Side-chain swaps in a minibinder against a Bacteroidota guanosine polyphosphate synthetase/pyrophosphohydrolase

Target sequence: MNNSKSQADLYRDALYFACKAHEGQKMSTSIPNVEFPYFLHITEVMTETLIAFQETNNQKLNQDLGVLVAILHDTIEDTSVTLEEIETKYGTEVKNGVWAMTKNEILPKEKQMNDSLEKLLKQPKEVQFVKLADRIVNLKEPPHYWNLEKRKRYQKEAQTILEKLGSTNEYLAKRLEDKIKNYEQYF

Starting binder: NTAEAFVFAFAAEYDLVMEEIEELEEEGGETSEEEIKLLYEMLATMFKDLPPSAQEAVKKYFSQ

Structure prediction before any mutation:
């Protein structure tokens, strides 16, 4: 396998792969008429995940697993990338982590969050960090067109994630808790 | 190791936000000025949220 590659090369390769997979996808912002390539979200989740590993400072944790899952976490849900491609390029643990991050659209919408959380609870802590980081990033000021009911529902969903996964990382739990409280400023 | 990963993520974020700023500057108009200001504030917040060691690595990268 490609064991001679540096960690930097591994992360750069994954970023290029994700950037190409998400090409053409846009994300809305709180600013009317401003959209970003979806890749911005990927880099934000990568950054939050990196901070969590640095703040946790636990050498037994597999940082590469967490960071690669953060970079790739929406490729199955939002692109034509397959689980087989991820497994071939990044290994089984990364593939399983990305799958756990992926909502199963075959299920009724109201069951999708619980299904994902059940999969995530079976994954290593490093993957659970990514779910917490992803929600922290998404609890910024919402898209300008979200109504009050959607914003309140989103905050409540974040509380559920905190309750289910928050024990995995004290730093991320505190960050998420603060973001949930602060989200009321957008009501 | 970790510092380099922070630089990769932040440099990508910086480039994406600056591209949007440049597009707004090309369009012009009064609403573009406020949007551009908010985007610069977004960049400043992204930087301030980094741990001190990551901030140092980013500063070094951009000083090249």

All structures and all effects of sequence changes described here are computed, not measured.

Round 1. S53N alters a residue in the binder's third helix that hydrogen-bonds to target Q54. When this swap is modeled, the complex is stabilized, and the variant becomes the template, the best design so far. N53 keeps the bond, so its longer amide may simply reach Q54 more comfortably.

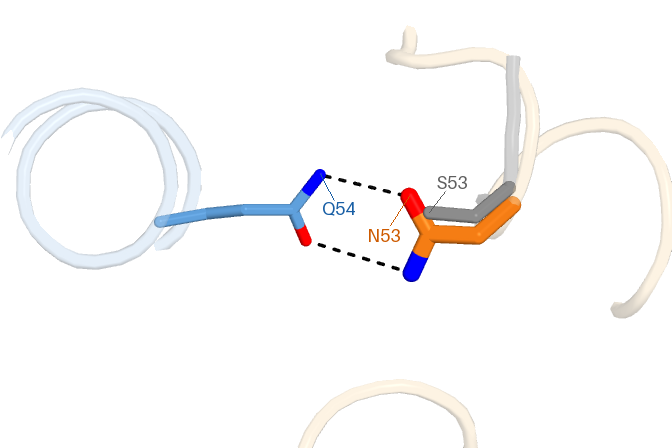
S53N beside target Q54, with the old side chain in gray, the new one in orange and target residues in blue. Throughout, dashed lines are the polar contacts of just the one model drawn; a bond that most other predictions lack is treated as absent in the text.

Round 2. M42F replaces a second-helix methionine that rests on target F36. The variant is predicted to bind more loosely than the template and is dropped. The binder shifts, and F42 lies against target L40 and E44 instead. Binder E20 gains a salt bridge to target K26, but E4, F6 and E13 lose contacts, suggesting that the ring is accommodated at the first helix's expense.

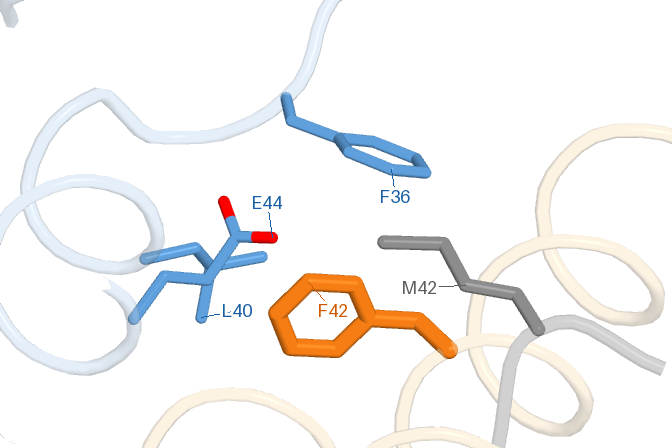
M42F with target F36, L40 and E44.

Round 3. N1G and L50I change loop residues that graze target Q7 and T47, respectively. Predicted binding deteriorates sharply, and the template stands. G1 still grazes Q7, and I50 adds only a faint contact with target I51. These small differences do not explain the drop.

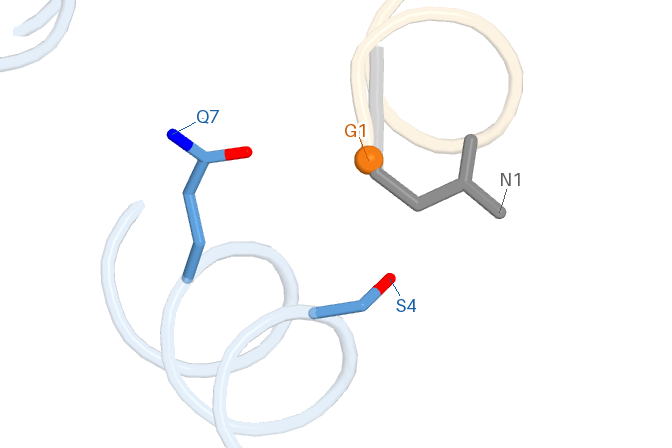
N1G near target S4 and Q7.

Round 4. E35N is paired with M42F in the second helix, where the old residues touch target I31 and F36, respectively. Predicted affinity rises, and both swaps enter the template. N35 meets target V34 and hydrogen-bonds to the backbone of target E35, while F42 spans target F36, L40 and E44. The E20–K26 salt bridge reappears, and binder T2 bonds to target Q63. Since M42F alone fared poorly, E35N makes the difference, perhaps by anchoring the helix so that the ring fits.

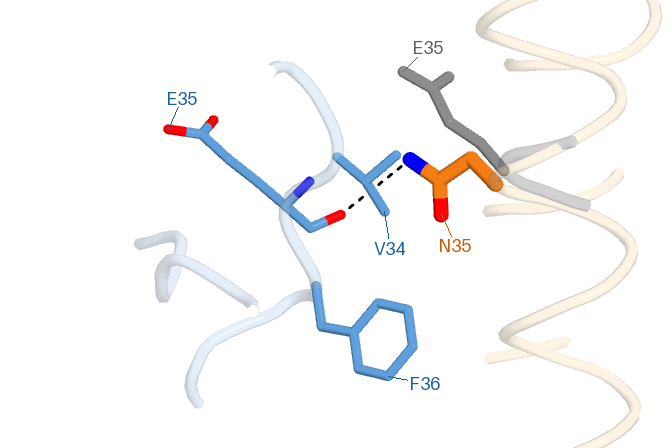
E35N with target V34, E35 and F36, the old binder overlaid on the new pose.

Round 5. N1L and T31N alter the binder's first residue, whose backbone bonds to target Q7, and a second-helix threonine lying against target N33. The pair is predicted to be neutral for binding and is not kept. L1 has no stable contact, and N31 only brushes target P32, N33 and V34. The original contacts appear to contribute little.

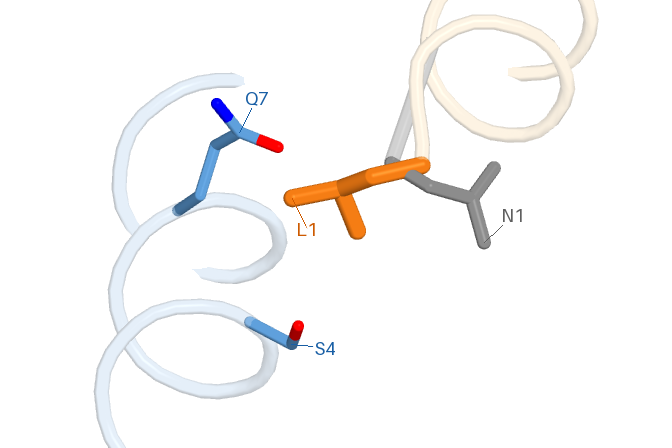
N1L near target S4 and Q7.

Round 6. F8G, E13L and L38N are made together. In the first helix, F8 covers target A8, Y11 and R12, and E13 hydrogen-bonds to target T43; in the second, L38 touches target I31, V34 and F36. Modeled affinity sinks below that of the template, which is retained. G8 scarcely reaches A8, L13 touches T43 but cannot bond to it, and N38 keeps only F36. Lost packing or the lost hydrogen bond could be responsible.

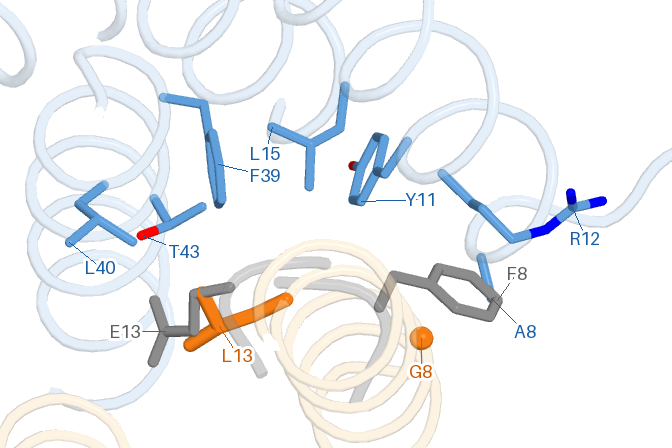
E13L and F8G with target A8, Y11, R12, L15, F39, L40 and T43.

Round 7. E13Q and E20R replace the first-helix glutamates that pair with target T43 and K26, respectively. In the model, the stability of the complex is essentially unaffected, so the template stays. Q13 bonds to both the side chain and the backbone of T43, suggesting that this position needs no charge. R20 gives up the salt bridge but bonds to the backbone of target E35 and lies on target F36, which may compensate.

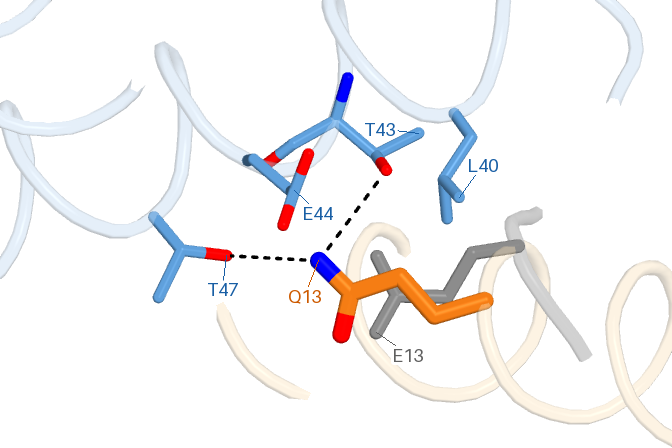
E13Q with target L40, T43, E44 and T47.

Round 8. L38F enlarges the binder leucine seated among target I31, V34 and F36. The variant is expected to bind far more weakly than the template and is discarded. F38 retains only I31, and the E20–K26 salt bridge and T2–Q63 hydrogen bond disappear. The rigid ring seems to fit this hydrophobic patch poorly, disturbing distant contacts as well.

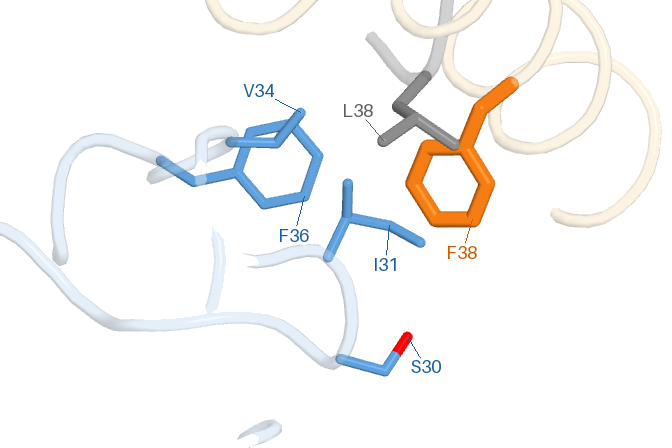
L38F with target S30, I31, V34 and F36.

Round 9. F8M, E13Y and L39Y change binder residues that contact, in turn, the target's A8/Y11/R12 patch, T43 and F36. Predicted binding deteriorates, and none is carried forward. M8 and Y39 keep their predecessors' partners. Y13 spreads over target L40, T43 and E44 without the hydrogen bond, and binder T31 and N35 lose their hold on target N33, V34 and E35. The bulky tyrosines may displace the second helix, although no swap is isolated.

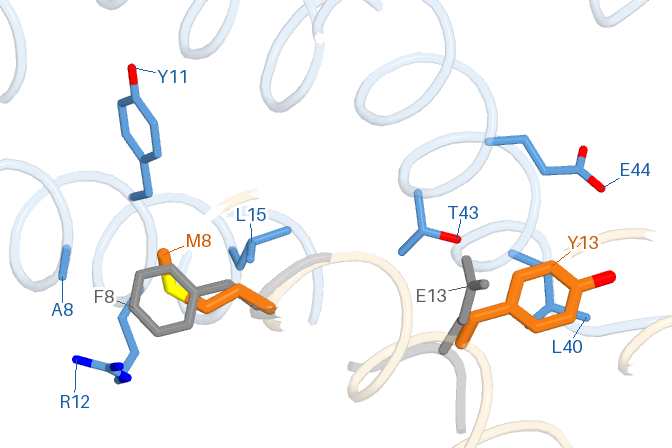
F8M and E13Y with target A8, Y11, R12, L15, L40, T43 and E44.

Round 10. T2S, E4D and P51N are combined. Binder T2 bonds to target Q63, E4 skims target A8, and the loop residue P51 sits on target I51 and Q54. The result is a large loss of predicted affinity, leaving the template unchanged. S2 and D4 make little or no contact, while N51 keeps I51 and trades Q54 for a hydrogen bond to target E55. The E20–K26 salt bridge is also lost. Removing proline may loosen the loop, but the shortened first-helix residues could contribute too.

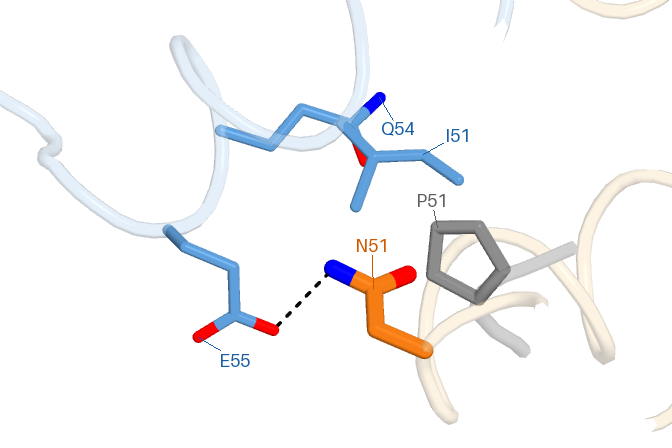
P51N with target I51, Q54 and E55.

Round 11. F8I accompanies the second-helix swaps M46Q and D49L. Binder F8 lies on target A8, Y11 and R12, M46 touches target E44 and T47, and D49 is barely in reach of target I51. The set is predicted to be beneficial for binding and becomes the new template. I8 keeps A8 and R12, Q46 makes only light contacts, and L49 packs against I51. The T2–Q63 bond is lost. Placing leucine rather than a carboxylate beside an isoleucine is a plausible source of the gain, but the swaps are not tested separately.

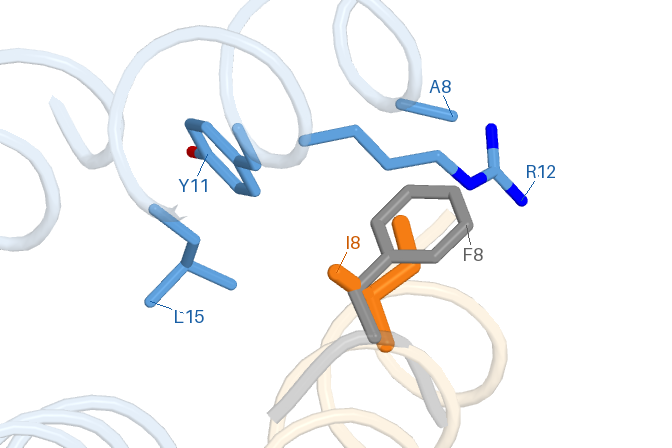
F8I with target A8, Y11, R12 and L15.

Round 12. E20I and L38I replace the binder glutamate that pairs with target K26 and the leucine that touches target I31, V34 and F36. Computed affinity falls below the template's, and both swaps are dropped. I20 still touches target P37 but cannot form a salt bridge, I38 misses V34, and binder N35 loses its bond to the target backbone. Either the lost charge pair or isoleucine's branching close to the helix backbone could be the cause.

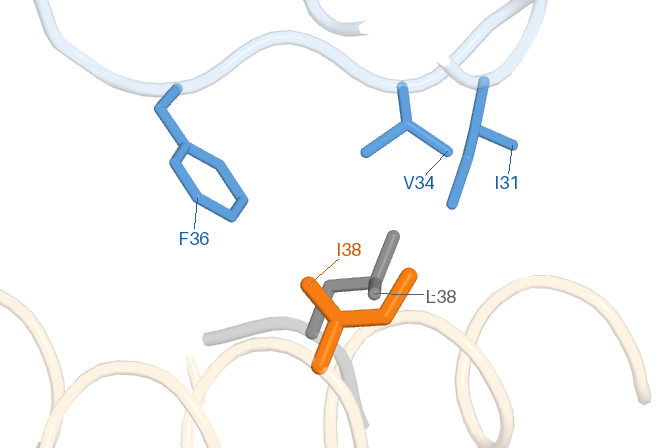
L38I with target I31, V34 and F36.

Round 13. L16V shortens a first-helix residue that lies against target P37, F39 and L40. The modeled complex is about as stable as before, and the template keeps leucine. V16 reaches the same partners, and binder A12 now meets F39, so a smaller aliphatic side chain appears sufficient.

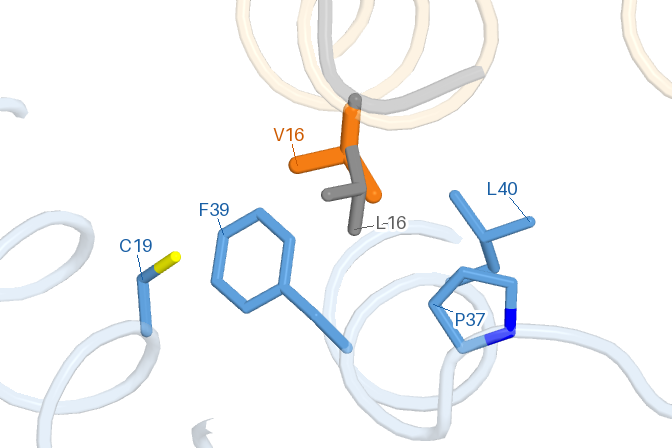
L16V with target C19, P37, F39 and L40.

Round 14. E34L changes a second-helix glutamate at the fringe of target I31 and V34. Predicted binding is practically indistinguishable from that of the template, which stands. L34 remains marginal, and binder L38 loses contact with both residues. Position 34 seems too peripheral to profit from a hydrophobic side chain.

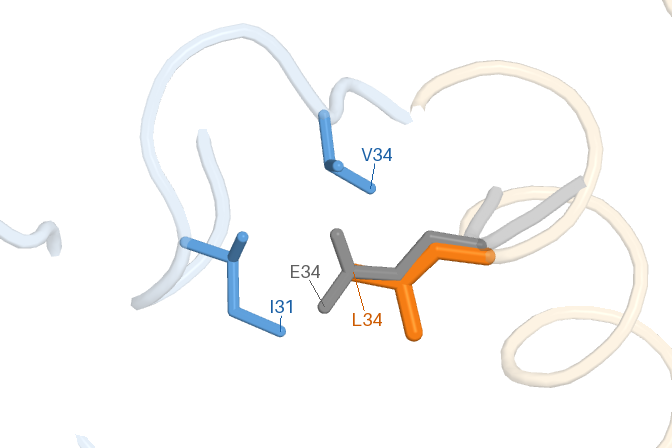
E34L near target I31 and V34.

Round 15. I8V, L16I and L39P alter binder residues resting, in turn, on target A8 and R12, on the P37/F39/L40 patch, and on F36. Predicted binding deteriorates, and the set is rejected. All three keep their partners, and V8 adds target Y11, but binder T31 leaves target N33 and N35 loses its bond to the target backbone. Proline, which lacks the amide hydrogen a helix relies on, may distort the second helix, though its effect is not isolated.

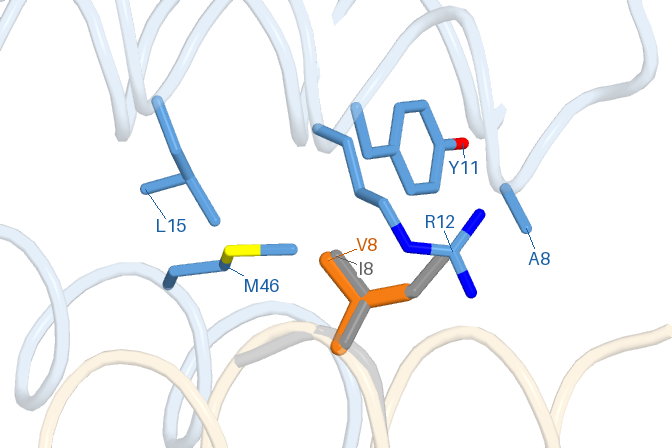
I8V with target A8, Y11, R12, L15 and M46.

The best design is the round 11 template, carrying F8I, E35N, M42F, M46Q, D49L and S53N. It is predicted to bind far better than the starting binder, with a confidently modeled interface.

Final binder: NTAEAFVIAFAAEYDLVMEEIEELEEEGGETSEENIKLLYEFLATQFKLLPPNAQEAVKKYFSQ

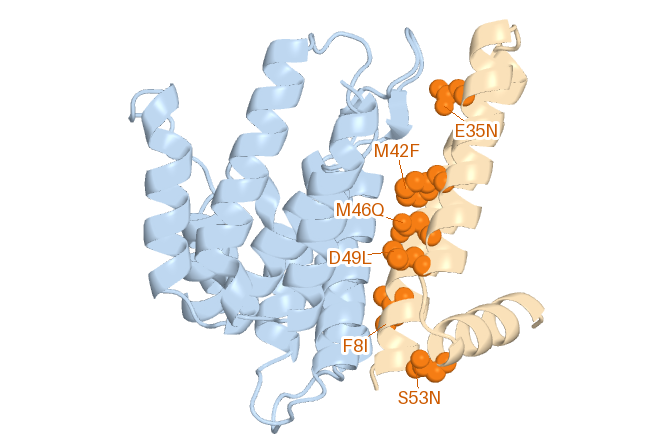
The final complex, with the target in pale blue, the binder in pale orange and side chains that differ from the start as orange spheres.

Overall, the predictions favor hydrophobic packing along two binder helices, supported by a few polar contacts. In the first helix, A5, F6 and A9 cover target Y11, M46, T47, L50 and I51, although these binder positions are never varied. Isoleucine suits position 8, and either leucine or valine suits position 16. Position 13 appears to prefer glutamate or glutamine, which can bond to target T43, and position 20 a long polar residue such as the glutamate facing target K26.

In the second helix, the favored arrangement is asparagine at 35 against the target backbone, leucines at 38 and 39 around target F36, and phenylalanine at 42 provided N35 accompanies it. Binder L49 and P51 cover target I51, and N53 bonds to target Q54.

The clearest swaps to avoid are L38F, and M42F without E35N. Other replacements of binder L38, L39, L50 or P51, and hydrophobic residues at 13 or 20, occur only in combinations predicted to bind worse, so the evidence against each is less direct.